Q: The target is a glyoxalase from an Actinomycetota bacterium: MPKSVHHVNLSVPEDGARAEGDWLIAMLGYVEVEGGPDIQAMLEPMGRRVWWFEADDGSQVHLSPNPDHLVVSAAHTAIRLDDDLDPCIGRLEAGGFETRTLAFDGERHVFVTDPAGNLWELVGP

The starting nanobody, numbered sequentially along its chain, is: QVQLQESGGGLVQAGGSLRLSCAASGRTFNILVMAWFRQTPGKEREFVAAIRLEDGIALYADSVKGRLTISRGNAKNTVSLQMNVLKPDDTAVYYCAALGLSQGDLQLYWGQGTQVTVSS

The predicted pose of the binder on its target:
Amino acid sequence: MPKSVHHVNLSVPEDGARAEGDWLIAMLGYVEVEGGPDIQAMLEPMGRRVWWFEADDGSQVHLSPNPDHLVVSAAHTAIRLDDDLDPCIGRLEAGGFETRTLAFDGERHVFVTDPAGNLWELVGP
Amino acid sequence: QVQLQESGGGLVQAGGSLRLSCAASGRTFNILVMAWFRQTPGKEREFVAAIRLEDGIALYADSVKGRLTISRGNAKNTVSLQMNVLKPDDTAVYYCAALGLSQGDLQLYWGQGTQVTVSS
């Protein structure tokens, strides 16, 4: 029996992780976290780091810089933003990120494209 | 997947030398870094050395600098750890590790470990 999402792994352009991470923090409210000592030691010779971001429930977004980054238009990540939905929309619009809202079954479903071109769905009342 | 096989462990007197080897098999084409870690009973695993397979650039823990040398082996996806001037504090299980990258996704593999025992 599955318990919950542990993390999602999102592709970004090779040099796009900083911009995407800043967007996750500033727009969606994620907190950047570090990897443990094992993974950090293995990444050091490559001059690489983890790009991990954590939500309040402990679920994470992991970014994978990829020179062959492609967006799959039929796939997206959906997150729940209860009381934070309206403030989040405000931050997105002030930042120049266009949103599209669908309302059904007593909830709003807000779609937005992140800096890497990945689609997000923000769900709330 | 990737399997890692360590060899070369054993018993050696303090001041002696030992050479560990590790070979990767399976889907190895995306392995970028190989490394050695070690663990003594009751302690957390600690980093020893890592090497970038492309060009042989190596990184060492401060505790082993000048005594231990990681190098690429003659066979593809093989590394060795030359251990010189061994001390009792070097007694541990030594684990080989490999880092792979596929479509931006990180994959970390571990060997089963090989015992190194340094007697006084």
């Amino acid at each position: 029996m599955p318990k919950s999402v542990h993390h999602v792994n999102l592709s970004v352009p090779e040099d796009g992780a900083r911009a995407e991470g800043d967007w996750l923090i500033a727009m969606l409210g994620y907190v950047e976290v570090e990897g443990g000592p094992d993974i950090q030691a293995m990444l050091e010779p490559m001059g690489r780091r983890v790009w991990w971001f954590e939500a309040d429930d402990g679920s994470q977004v992991h970014l994978s810089p990829n020179p062959d980054h492609l967006v799959v238009s039929a796939a997206h990540t959906a997150i729940r933003l209860d009381d934070d939905l309206d403030p989040c929309i405000g931050r997105l619009e002030a930042g120049g990120f266009e949103t599209r809202t669908l309302a059904f079954d007593g909830e709003r479903h807000v779609f937005v494209t992140d800096p890497a071109g990945n689609l997000w769905e923000l769900v709330g009342p | 997947q990737v399997q890692l096989q360590e060899s070369g462990g054993g018993l050696v007197q303090a001041g002696g030398s030992l050479r560990l080897s590790c070979a990767a098999s399976g889907r190895t084409f995306n392995i970028l870094v190989m490394a050695w870690f070690r663990q003594t009973p009751g302690k957390e695993r600690e980093f020893v050395a890592a090497i970038r397979l492309e060009d042989g650039i190596a990184l060492y823990a401060d505790s082993v600098k000048g005594r231990l040398t990681i190098s690429r082996g003659n066979a593809k996806n093989t590394v060795s750890l030359q251990m010189n001037v061994l001390k009792p504090d070097d007694t541990a299980v030594y684990y080989c590790a490999a880092l792979g990258l596929s479509q931006g996704d990180l994959q970390l593999y571990w060997g089963q470990g090989t015992q190194v025992t340094v007697s006084s």

A: Every structure and binding outcome here is a computed prediction rather than a measurement.

Q: Would L99I, in the binder's CDR3, make a stronger or a weaker candidate?

A: Weaker, the predictions suggest. L99 packs against target M42 and L43, while the variant has no reliable pose. Isoleucine is just as hydrophobic, so its shape may fit less well in this parent, though no contacts are available to confirm that.

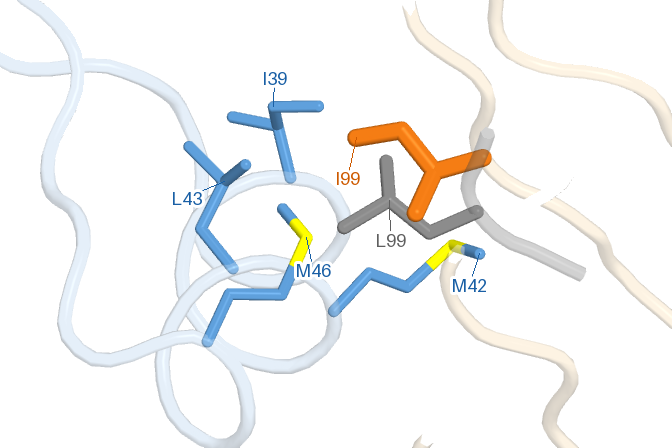
L99I near target I39, M42, L43 and M46, with the old side chain gray, the new one orange and target residues blue. Only one of the repeated predictions is pictured each time, with dashes for its possible hydrogen bonds; only those that persist from model to model count as bonds in the text.

Q: How does L59V, in CDR2, change binding?

A: It leaves predicted binding about as is. Valine rests against target E44 and P45 just as leucine does, so one carbon fewer seems affordable. The parent stays.

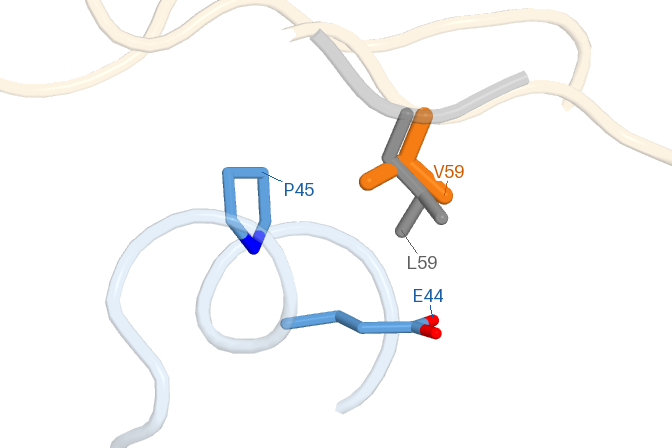
L59V beside target E44 and P45.

Q: Is L99V an upgrade over the parent?

A: No, it's a predicted downgrade. Leucine's contacts with target M42 and L43 give way to an uncertain pose. The shorter valine may fill that hydrophobic patch less well.

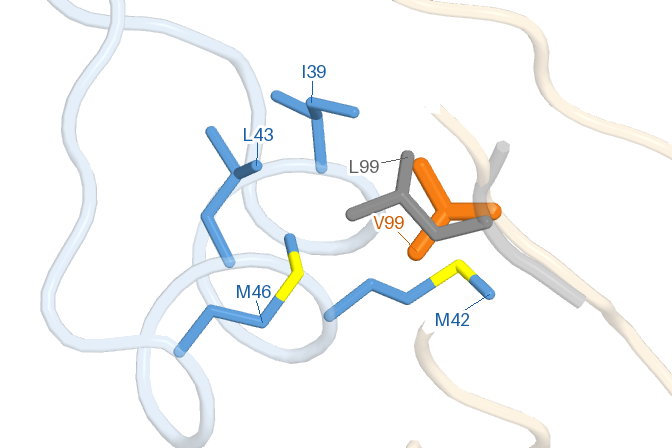
L99V near target I39, M42, L43 and M46.

Q: With L59I, does binding drop?

A: No, it is expected to hold steady. Isoleucine also lies against target E44 and P45, suggesting that this spot is indifferent to branching. L59 is retained.

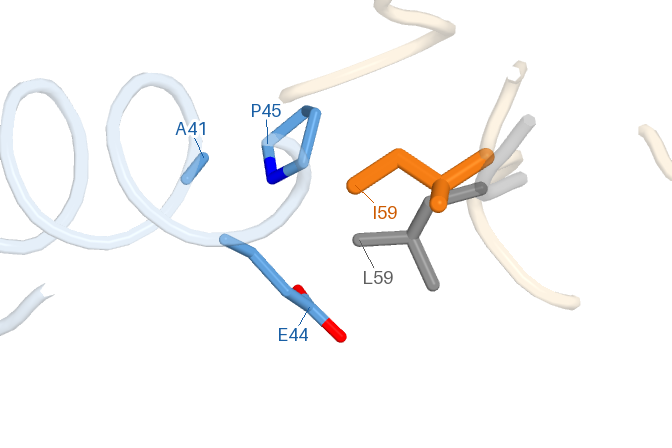
L59I near target A41, E44 and P45.

Q: Is the variant with R52K in CDR2 and A98L in CDR3 a poorer binder?

A: No, it is modelled as roughly equivalent, and neither edit is kept. Lysine preserves arginine's packing on target P45 and M46 but loses its hydrogen bond to the P45 backbone. Binder position 98 only grazes target M42 with either side chain. The hydrogen bond looks dispensable, unless A98L compensates for it.

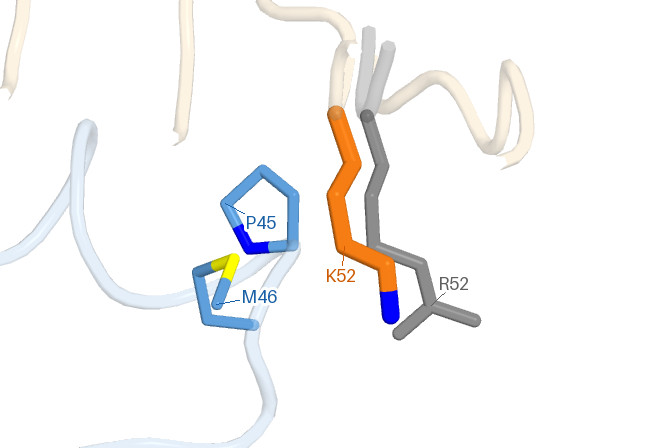
R52K beside target P45 and M46.

Q: Would R52G make a stronger or a weaker candidate?

A: Weaker, by prediction. Glycine removes the side chain that covers target P45 and M46, and the variant finds no convincing pose. Since lysine is tolerated, the long carbon stem probably matters more than arginine's tip, although glycine could also loosen the loop.

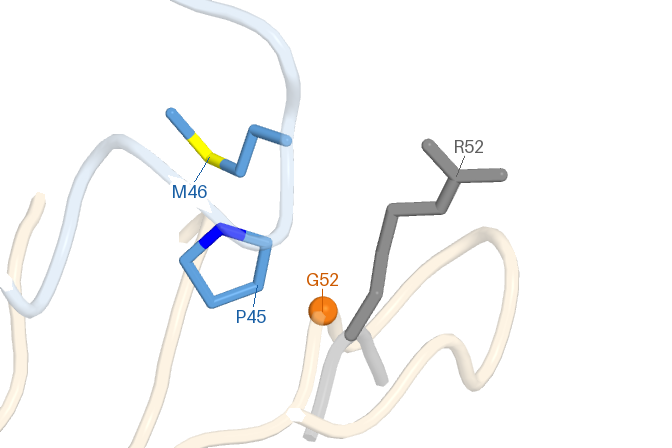
R52G beside target P45 and M46.

Q: What does Q103F, in CDR3, do to binding?

A: It boosts predicted binding, and this variant becomes the parent. Neither glutamine nor phenylalanine touches the target consistently, so the contacts do not explain the gain.

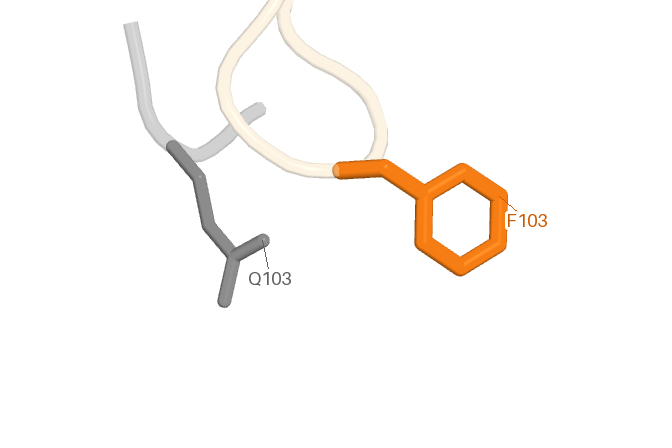
Q103F, with the old binder overlaid on the new pose and no target residue near enough to be drawn.

Q: Is L106Y, also in CDR3, an upgrade?

A: Yes, it's a predicted upgrade, and it is carried forward. Tyrosine keeps leucine's packing on target L43 and adds a hydrogen bond to target R48. A ring with a polar tip plausibly suits this border between hydrophobic and charged surface. Relative to the parent, binder F37 also picks up target A41, and binder L108 picks up target D38.

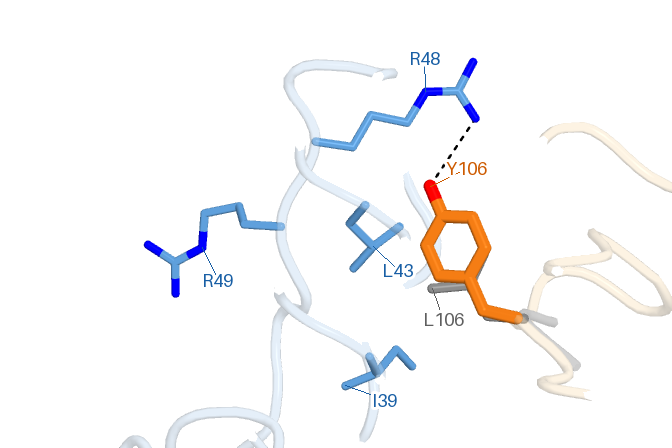
L106Y near target I39, L43, R48 and R49.

Q: Take L59V together with G104T in CDR3. Does binding drop?

A: Yes, it drops in the model, so the parent stays. V59 still meets target E44 and P45. The backbone of G104 hydrogen-bonds to target N9 and S64, whereas threonine keeps only the S64 bond and packs against that residue. Binder A50 gains contact with target P45, while binder F37 loses target A41.

L59V alone is neutral in the starting design, which casts suspicion on G104T. Glycine's flexibility may let the backbone reach both partners, but the edit is not tested separately.

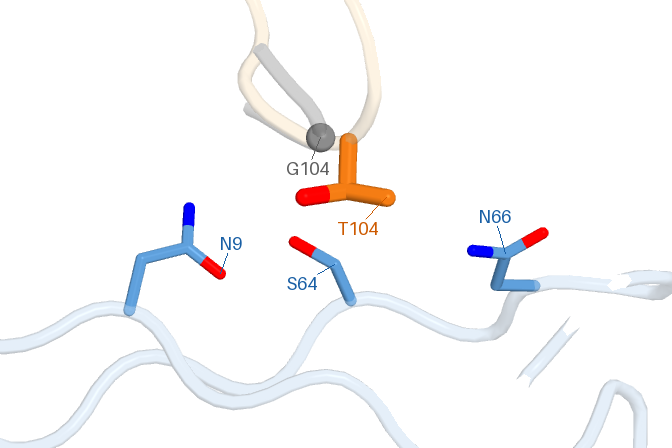
G104T near target N9, S64 and N66.

Q: Is the L99R variant a poorer binder than the parent?

A: Yes, it is predicted to be far poorer. Leucine's packing on target M42 and L43 is replaced by no dependable pose at all. Burying a charge against those greasy side chains is probably costly.

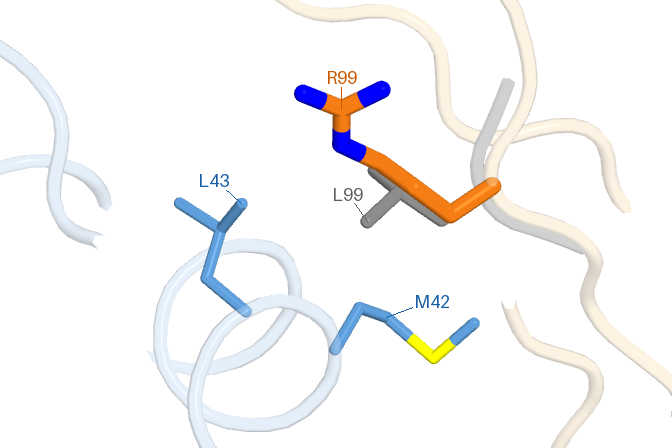
L99R beside target M42 and L43, with the variant overlaid on the earlier design's pose.

Q: Would I57T, in CDR2, make a stronger or a weaker candidate?

A: Neither; it seems equivalent in the predictions and is not kept. Isoleucine has no consistent target contact, and threonine merely brushes target P45. Binder F37 loses target A41 and binder R52 loses its hydrogen bond to the target P45 backbone, again suggesting that this bond matters little.

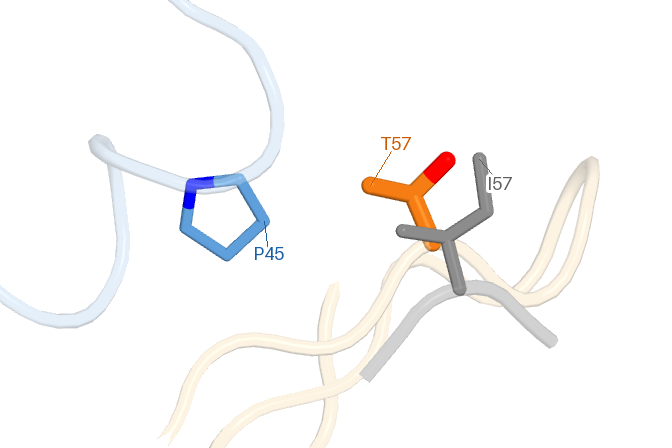
I57T beside target P45.

Q: How do L32G in CDR1 and L101Y in CDR3 change binding?

A: Together they erode predicted binding, and both are discarded. Glycine gives up leucine's packing on target M46. Binder position 101 trades a faint touch on target R48 for a hydrogen bond to target S64, and binder F37 loses target A41. The new bond may not repay the lost hydrophobic cover, but the two effects cannot be separated.

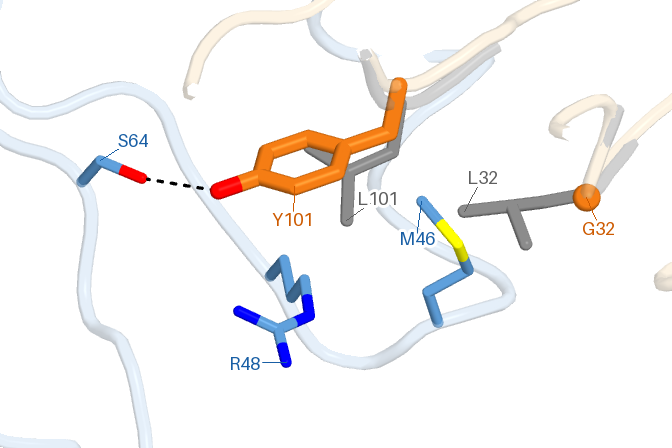
L101Y and L32G near target M46, R48 and S64.

Q: Is L99I combined with D105E, both in CDR3, an upgrade?

A: Yes, a large predicted upgrade, and both edits enter the parent. I99 packs on target M42 and L43 as leucine does. D105 hydrogen-bonds to target H7 and N9; glutamate keeps both bonds, adds one to target H62 and packs against it too.

Its extra methylene plausibly carries the carboxylate farther into this polar cluster. Still, D105E is never tested alone, so the gain belongs to the pair. L99I by itself fares worse in the starting design, which suggests that its effect depends on the surrounding residues.

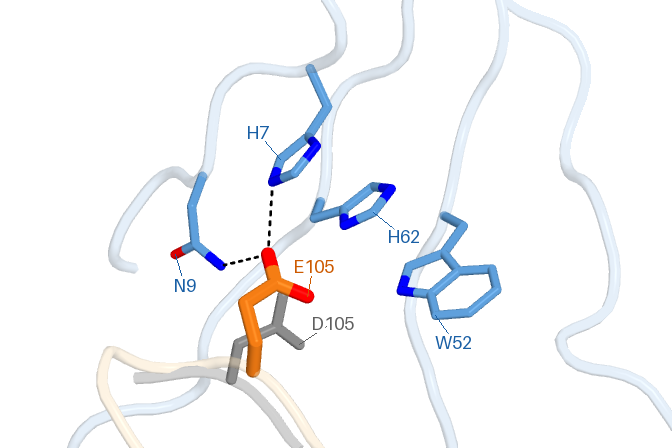
D105E near target H7, N9, W52 and H62.

Q: With I99A, does binding drop?

A: Yes, the computed drop is large, and I99 stays. Alanine still touches target M42 but no longer reaches L43, and binder R52 loses its packing on target P45. A methyl group appears too small to fill the patch.

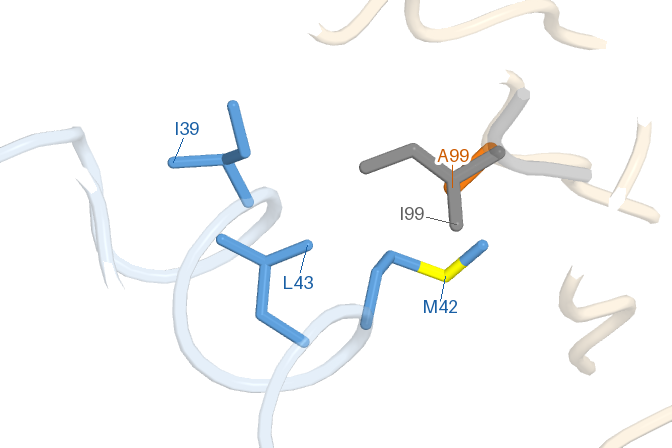
I99A near target I39, M42 and L43.

Q: Is the Y106K variant a poorer binder?

A: Yes, far poorer by prediction, so tyrosine remains. Y106 packs on target L43 and hydrogen-bonds to target R48, while the lysine variant has no trustworthy pose. Losing the ring and placing a positive charge near arginine could both contribute.

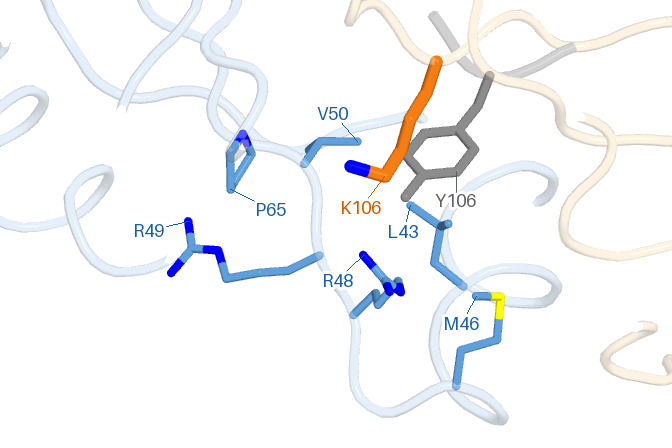
Y106K near target L43, M46, R48, R49, V50 and P65.

Q: Would L59A with L108I in CDR3 make a stronger or a weaker candidate?

A: Weaker, the modelling suggests, and neither edit is kept. Alanine only skims target E44 and P45, where leucine packs against them. Binder position 108 contacts target D38, I39 and M42 with either side chain. Lost bulk at 59 is a plausible cause, given that valine and isoleucine are tolerated there, but L108I may share the blame.

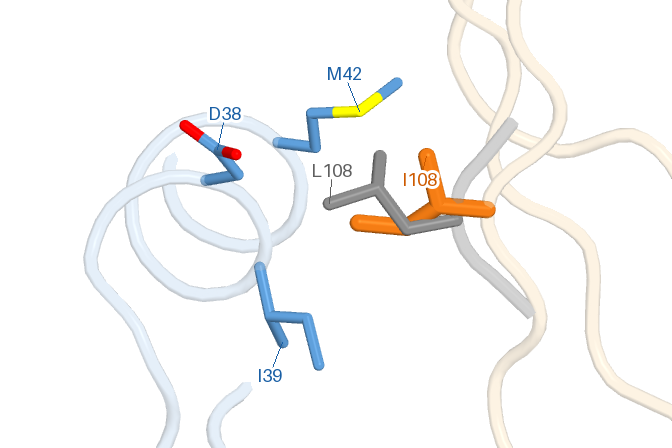
L108I near target D38, I39 and M42.

Q: Which design comes out best overall?

A: The one carrying L99I, Q103F, D105E and L106Y. It is predicted to bind far better than the start, with a confidently modelled interface.

Its sequence is: QVQLQESGGGLVQAGGSLRLSCAASGRTFNILVMAWFRQTPGKEREFVAAIRLEDGIALYADSVKGRLTISRGNAKNTVSLQMNVLKPDDTAVYYCAAIGLSFGEYQLYWGQGTQVTVSS

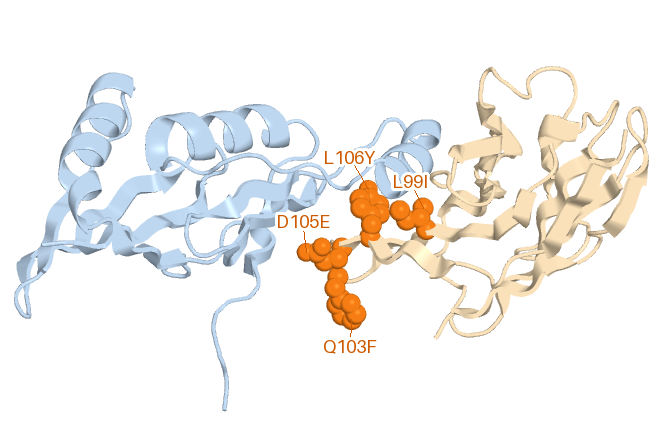
The whole final complex, with the target pale blue, the binder pale orange and side chains that differ from the start as orange spheres.

Q: What does this target want from a binder?

A: The predictions favor broad hydrophobic cover of the target's helical stretch from D38 to M46. Binder V33, A35, F37, A97, I99 and L108 surround target M42, F47 meets target A41, and L32 covers target M46. Target D38 forms a salt bridge with binder R45 and packs against binder W110. Many of these framework and CDR contacts are never varied, so their importance is inferred from the pose.

Binder position 99 favors a large aliphatic side chain spanning target M42 and L43: leucine, or isoleucine in the company of E105. Position 52 suits a long side chain over target P45 and M46, and position 59 accepts leucine, isoleucine or valine.

Polar contacts complete the favored design. The backbone of binder G104 bonds to target N9 and S64, binder E105 reaches target H7, N9 and H62, and binder Y106 links target L43 and R48. Phenylalanine at binder 103 helps for reasons the contacts do not reveal.

The predictions argue against small or charged residues at 99, glycine at 52 and lysine at 106. Less certainly, because they appear only in pairs, they also disfavor G104T and stripping bulk from 32 or 59.